Designing a nanobody against a phospholipase D-like protein

The target is a phospholipase D-like domain-containing protein from a Bryobacterales bacterium, possibly just one domain of it. Its sequence is: MSARRQFLQSAVDSRNSVRELLQIIFTAELLSPSRCLWIVSPWLRDVPVLDNTTGSFLSLCPEFPRTEVRLSLVLRELVRHGSQLIIATRPEAANRQVVDHLRGSLDDGDVVYHERAELHAKGIVGDGYSLSGSMNLTFNGVDRLTEMLDFQTERGAVEQLRLSFRREYGGRI

The site consists mostly of loops, with a mixture of aromatic, proline and charged residues. The binder is a nanobody that starts as: QVQLQESGGGLVQPGGSLRLSCAASGSPVSDYSMGWYRQPPGKQREWVATILMDGTTAYADSVKGRFAISRDNAKNTVYLQMNDLKPEDTAVYYCNAMNPDEESWGQGTQVTVSS

Predicted complex (target, then binder):
Amino acid sequence: MSARRQFLQSAVDSRNSVRELLQIIFTAELLSPSRCLWIVSPWLRDVPVLDNTTGSFLSLCPEFPRTEVRLSLVLRELVRHGSQLIIATRPEAANRQVVDHLRGSLDDGDVVYHERAELHAKGIVGDGYSLSGSMNLTFNGVDRLTEMLDFQTERGAVEQLRLSFRREYGGRI
Amino acid sequence: QVQLQESGGGLVQPGGSLRLSCAASGSPVSDYSMGWYRQPPGKQREWVATILMDGTTAYADSVKGRFAISRDNAKNTVYLQMNDLKPEDTAVYYCNAMNPDEESWGQGTQVTVSS
Repeated sequence: MSARRQFLQSAVDSRNSVRELLQIIFTAELLSPSRCLWIVSPWLRDVPVLDNTTGSFLSLCPEFPRTEVRLSLVLRELVRHGSQLIIATRPEAANRQVVDHLRGSLDDGDVVYHERAELHAKGIVGDGYSLSGSMNLTFNGVDRLTEMLDFQTERGAVEQLRLSFRREYGGRI
Repeated sequence: QVQLQESGGGLVQPGGSLRLSCAASGSPVSDYSMGWYRQPPGKQREWVATILMDGTTAYADSVKGRFAISRDNAKNTVYLQMNDLKPEDTAVYYCNAMNPDEESWGQGTQVTVSS
């Protein structure tokens, strides 16, 4: 069982915080980036997702600062290592600001951004996992408990959401 | 918590106009992305229009050019001006308020377009 898979399985039935769940997810992604990563959130902020204040992630990402590492830096690193990133938000300036910051030095076509004025869907889907539920990727959203979220590693459940997101937002197989 | 009350629905002939109102209480409408949705008879609820916090508006293709969403912050009310109404616009219309922390719906107001 790969280290990536072990990290993902540790999140199954987690009842801690959304922040801890996101750290597990993004640790797994940094170990082995997904071919396509969907991030669907009506509101999106550049929230901290990894605690590197003690240097815990330097073996994975030597150039990460010794601080709480923000979502945009993690996502940029994943794209640089071959992930296609699909993002969907509502068309608000603060959302676009996060996406523009993320795109900074990345090549065209590796980050696909959709705006939907009616967006209610919330989720993260990567290789072998899905996260859905009633949480936005915002500073308040990541401090909530995981009990209102559905984190899945079962192939059938993951594939169902992955196909739904791919149909709606596009993405690589 | 924001509470929403729709009004202004009714029976109208094809080609007619109606103005729906969504009065909010408990919080300012300017703190929310405000929207109108509708549920036609026997169908699922569908999006009609949104006015974002910054005042930007967006519309479903089926209503573009006929409907206009607006916001009056002083009256704490969102409006949907519906012009050139068609029988397919017949539905219960719902007001929605959503921000990063919460979402609220009104009870709905019936619009019937019939000769």

Residues are numbered sequentially along each chain, not by an antibody scheme, and every change is in the binder. All structures and outcomes here are a model's predictions, untested by experiment. Each variant is built from and compared with the reference, the best design so far.

We begin in CDR3 with E103→D, where the glutamate hydrogen-bonds to target H120. The modelled interaction is about as strong as before, so the starting design remains the reference. Aspartate keeps the bond, suggesting that either length of acidic side chain can reach the histidine.

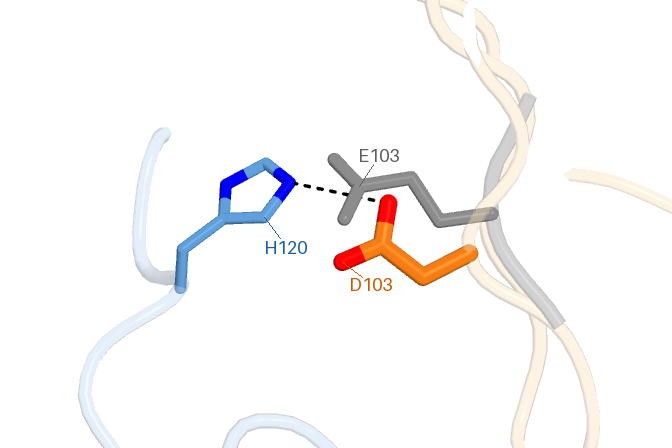
E103→D beside target H120, with the old side chain gray, the new one orange and the target residue blue. Each close-up shows one of several predicted models, with close polar atoms joined by dashes; the text counts only contacts that most of the models share.

S33→L replaces a CDR1 serine that hydrogen-bonds to target R90. By the model, this variant is far less likely to bind. It has no reliable pose from which to read contacts, but leucine lacks the hydroxyl and may be too bulky.

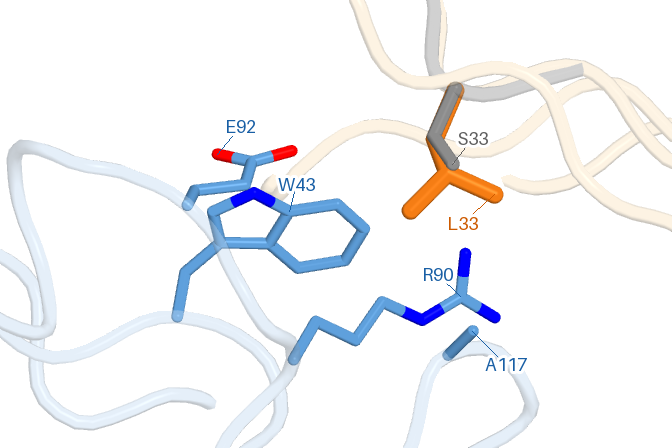
S33→L laid onto the reference pose, with target W43, R90, E92 and A117.

Next, S33→D alters the same partner of target R90, while L52→I alters a CDR2 leucine resting on target P91 and E92. The modelled interaction gets much weaker. Aspartate could in principle pair with arginine, yet no dependable complex emerges, and either change could be responsible.

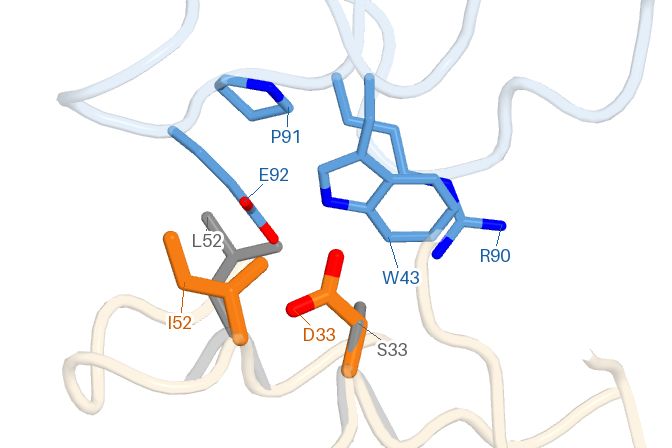
S33→D and L52→I laid onto the reference pose, with target W43, R90, P91 and E92.

L52→F puts an aromatic ring where the leucine meets target P91 and E92. Binding becomes far less likely, by the model. The nanobody's placement is uncertain, perhaps because the ring needs more room than this loop allows.

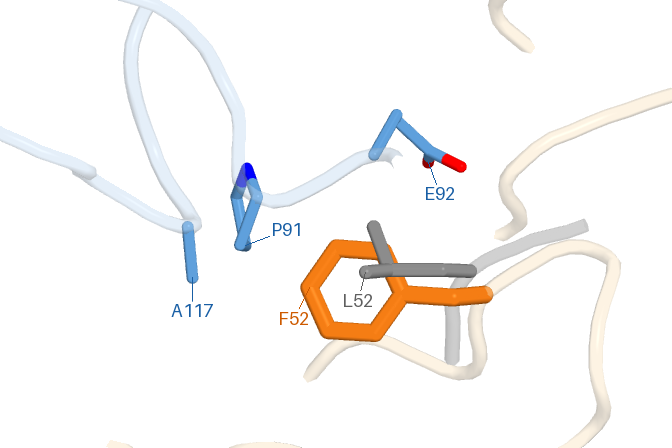
L52→F with target P91, E92 and A117.

N96→T and D101→N change two CDR3 residues that only graze target H120 and N140, respectively. The modelled interaction weakens, and the pair is dropped. No pose is trustworthy, and such faint original contacts do not explain the loss.

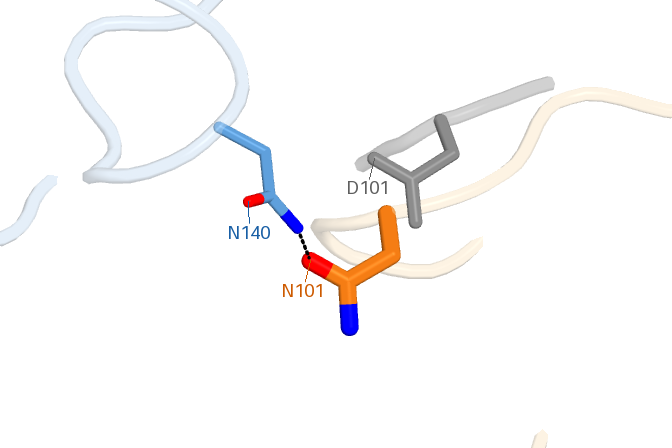
D101→N with target N140.

L52→G removes the side chain lying against target P91 and E92. The modelled interaction gets stronger, and this variant becomes the reference. Glycine itself hardly reaches target E92, but binder S33 now packs against target W43, and the backbone of binder M53 hydrogen-bonds to E92. Losing bulk probably lets the loops settle closer, which fits the result with phenylalanine. One possible cost is that binder D54 now sits near the like charge of target E92.

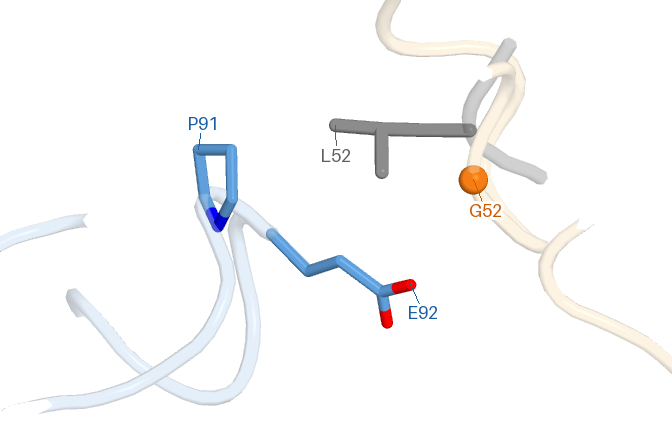
L52→G with target P91 and E92.

With G52 carried forward, S33→E replaces a serine that touches both target W43 and R90. The model finds this variant far less likely to bind and cannot place it reliably. A charge complementary to arginine apparently does not make up for a longer side chain.

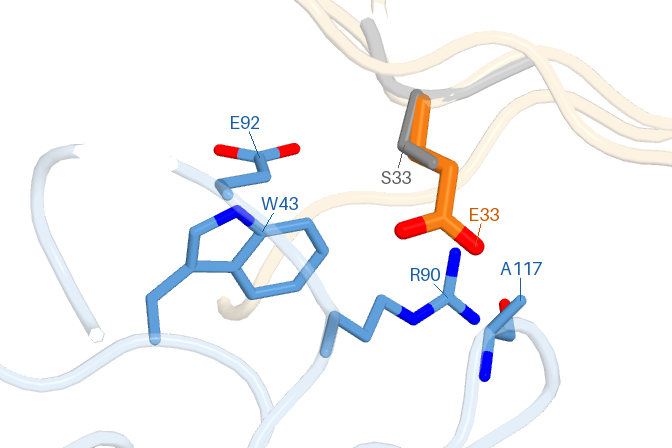
S33→E laid onto the reference pose, with target W43, R90, E92 and A117.

N99→T changes a CDR3 asparagine that just brushes target W43. The result is a much weaker modelled interaction, with no settled pose. The contact explains little, though threonine's branching near the backbone might disturb the loop's shape.

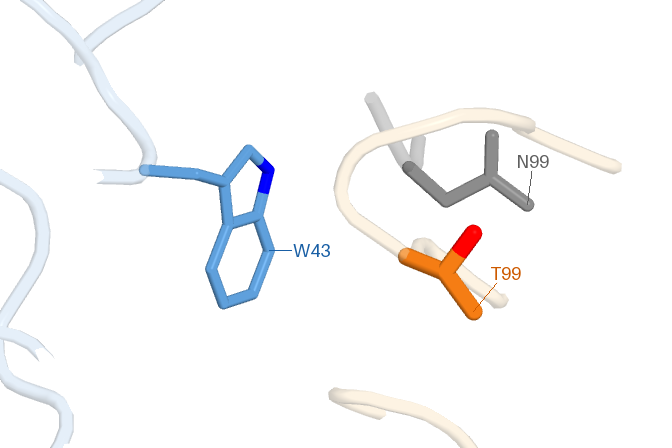
N99→T with target W43.

S33→L returns, now with D101→S. In the reference, the serine contacts target W43 and R90, and the aspartate forms a salt bridge with target R144. Predicted binding is far less likely, and the pose is unresolved. Both changes remove polar partners for arginines, but leucine alone was already costly, so the salt bridge's worth cannot be read here.

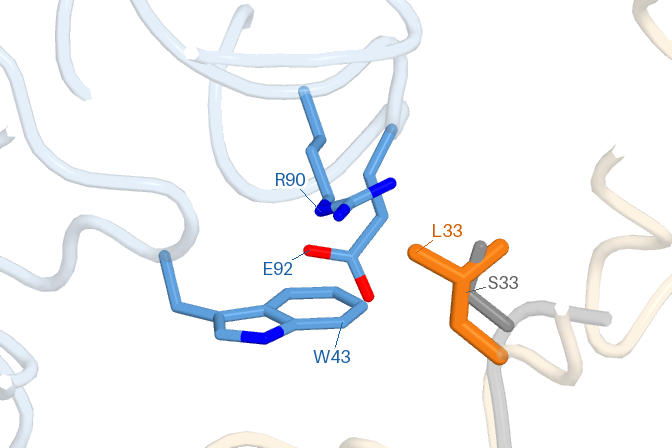
S33→L with target W43, R90 and E92.

S33→P and E103→Q alter the serine beside target W43 and R90 and the glutamate bonded to target H120. The modelled interaction weakens sharply, leaving no credible arrangement. Proline loses the hydroxyl and constrains the backbone, while glutamine loses the charge; their effects cannot be separated.

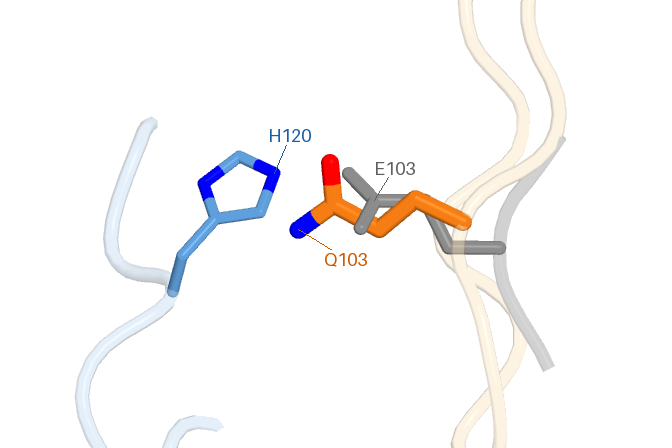
E103→Q laid onto the reference pose, with target H120.

P100→F replaces a CDR3 proline that lies against target W43 and hydrogen-bonds through its backbone to target N136. By the model, binding is much less likely. The new contacts are uncertain, but proline's compact ring may hold a turn that phenylalanine cannot.

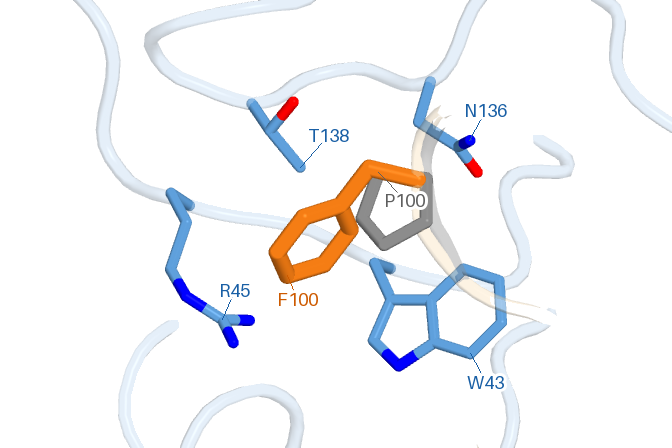
P100→F laid onto the reference pose, with target W43, R45, N136 and T138.

D101→Y exchanges the aspartate paired with target R144 for a large, neutral ring. This makes the modelled interaction far weaker. Without a reliable structure, lost charge and added bulk are both plausible causes.

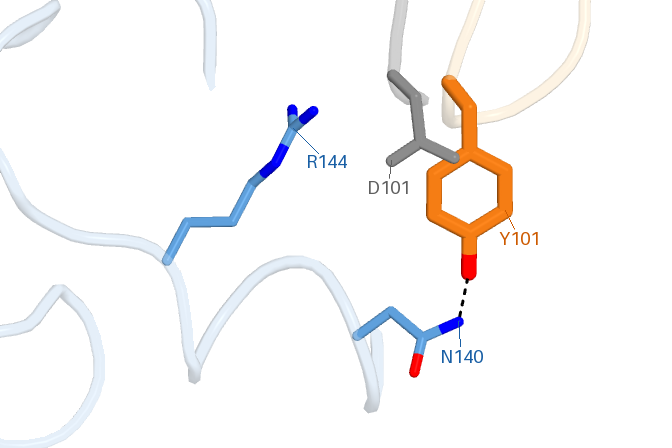
D101→Y with target N140 and R144.

P100→K revisits the proline touching target W43 and N136. The variant is far less likely to bind, by the model, and finds no clear pose. Positive charge may be unwelcome near target R45, but the similar result with phenylalanine points toward the loss of proline's shape.

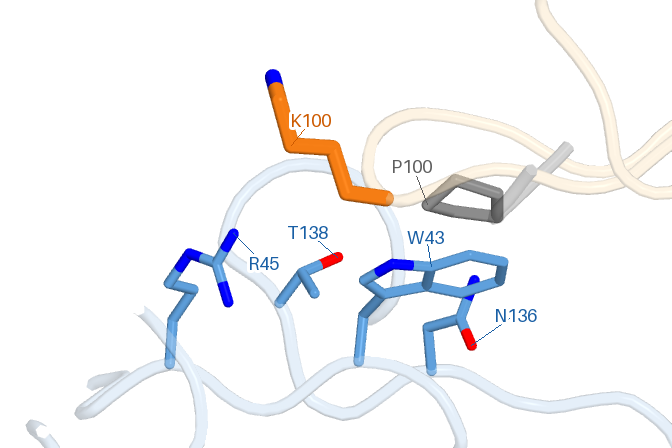
P100→K with target W43, R45, N136 and T138.

S33→Y comes with D54→P. The serine contacts target W43 and R90, while the CDR2 aspartate lies against target E92, despite their like charges, and hydrogen-bonds to the backbone of target A93. The modelled interaction gets much weaker, and the geometry is undetermined. Crowding by tyrosine or a loop distorted by proline could outweigh any relief of repulsion.

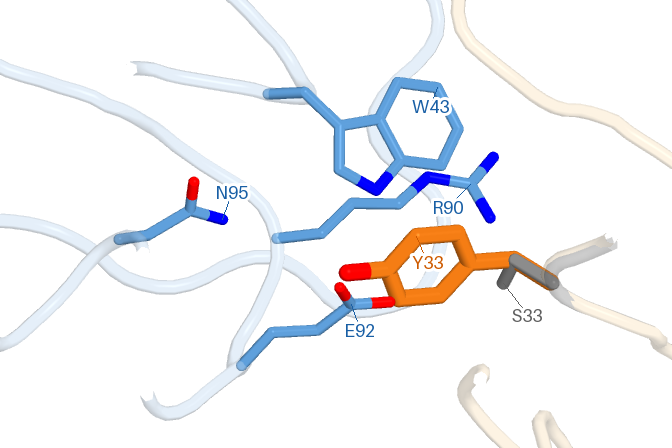
S33→Y laid onto the reference pose, with target W43, R90, E92 and N95.

S33→I puts a branched hydrocarbon where serine meets target W43 and R90. The model makes binding far less likely and offers no firm placement. Isoleucine might seem to suit tryptophan, but this position appears to need serine's small size, its hydroxyl, or both.

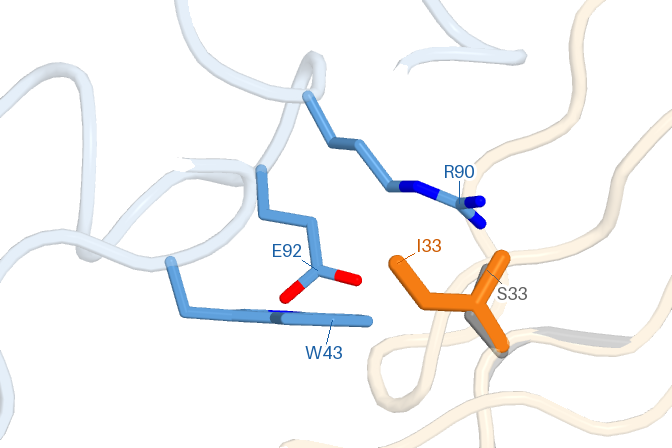
S33→I laid onto the reference pose, with target W43, R90 and E92.

M53→I is combined with E103→D. The CDR2 methionine touches target W43 and bonds through its backbone to target E92, and the glutamate bonds to target H120. This variant is more likely to bind, by the model, and both changes enter the reference. Those contacts all persist, and isoleucine also packs against E92. Binder M98 gains contact with target R90, and binder N99 gains a backbone hydrogen bond to target W43. Since E103→D alone made little difference earlier, a snugger fit by isoleucine is the likelier cause, though it is not tested alone.

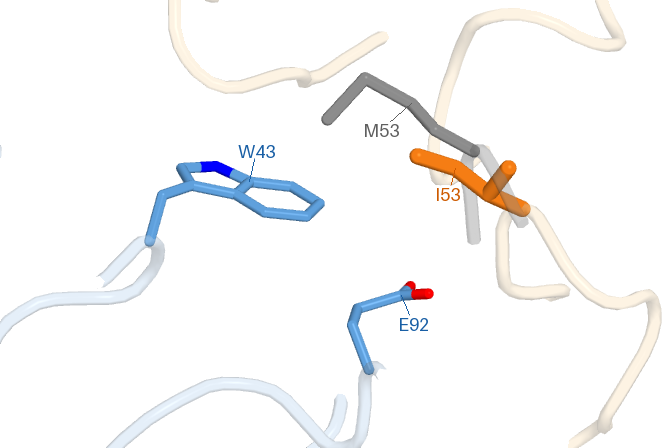
M53→I with target W43 and E92.

A58→Y enlarges a CDR2 alanine that scarcely reaches target A117. The modelled interaction strengthens, making this the new reference. Tyrosine rests against target P91 and A117, and binder P100 gains contact with target T138. The broad ring probably covers nonpolar surface that alanine left open.

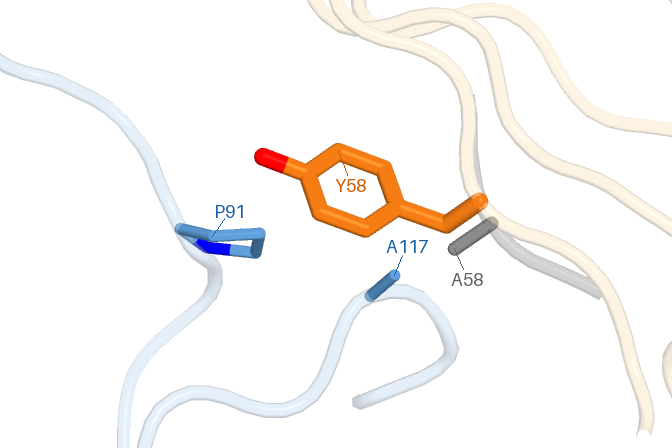
A58→Y with target P91 and A117.

Y58→M replaces that ring on target P91 and A117, while N96→W enlarges a residue in light contact with target R90 and H120. Binding is far less likely in the model, with no convincing pose. Methionine may cover the patch poorly, or tryptophan may crowd the interface.

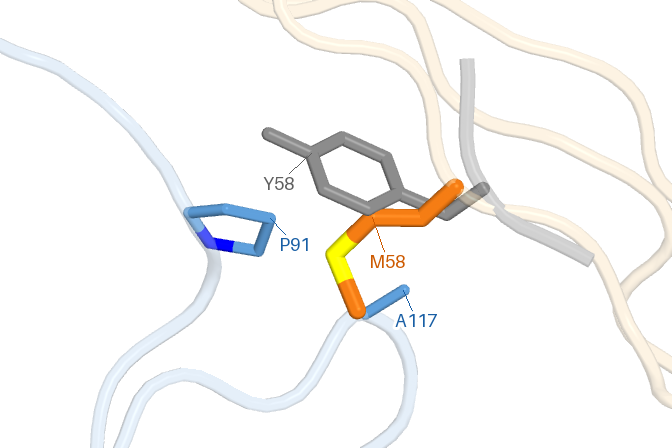
Y58→M with target P91 and A117.

The best design overall carries L52→G, M53→I, A58→Y and E103→D. By the model, it is far more likely to bind than the start, and its interface is predicted with confidence. Its sequence is: QVQLQESGGGLVQPGGSLRLSCAASGSPVSDYSMGWYRQPPGKQREWVATIGIDGTTYYADSVKGRFAISRDNAKNTVYLQMNDLKPEDTAVYYCNAMNPDEDSWGQGTQVTVSS

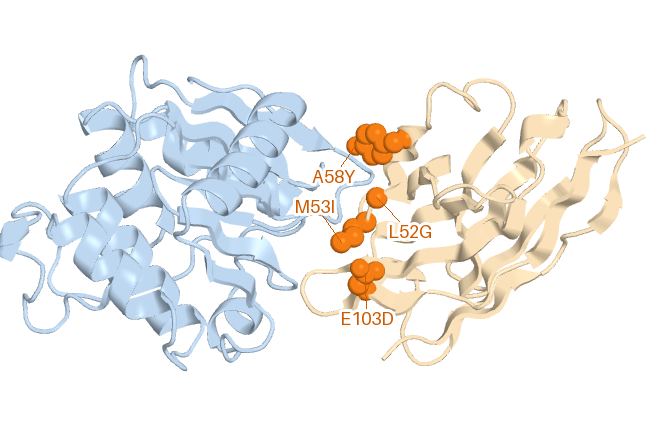
The final complex, with the target pale blue, the binder pale orange and side chains that differ from the start as orange spheres.

The predictions favor a binder that surrounds target W43, R90 and H120 with close packing and hydrogen bonds. Binder M98 touches all three, framework Y37 bonds to R90 and joins W105 against H120, and binder W47 and T50 meet target A117, although none of these positions was varied. Among those that were, the model prefers a small, polar serine at 33, glycine at 52, a branched hydrophobic residue at 53 and an aromatic ring at 58. In CDR3 it favors keeping N99, P100 and D101, the last of which ends up hydrogen-bonded to target N140, and it accepts either acid at 103.

The predictions argue against larger side chains at binder position 33, a ring at 52, and replacements across 99 to 101. Added bulk is favored at 58, where there seems to be room to cover target P91 and A117.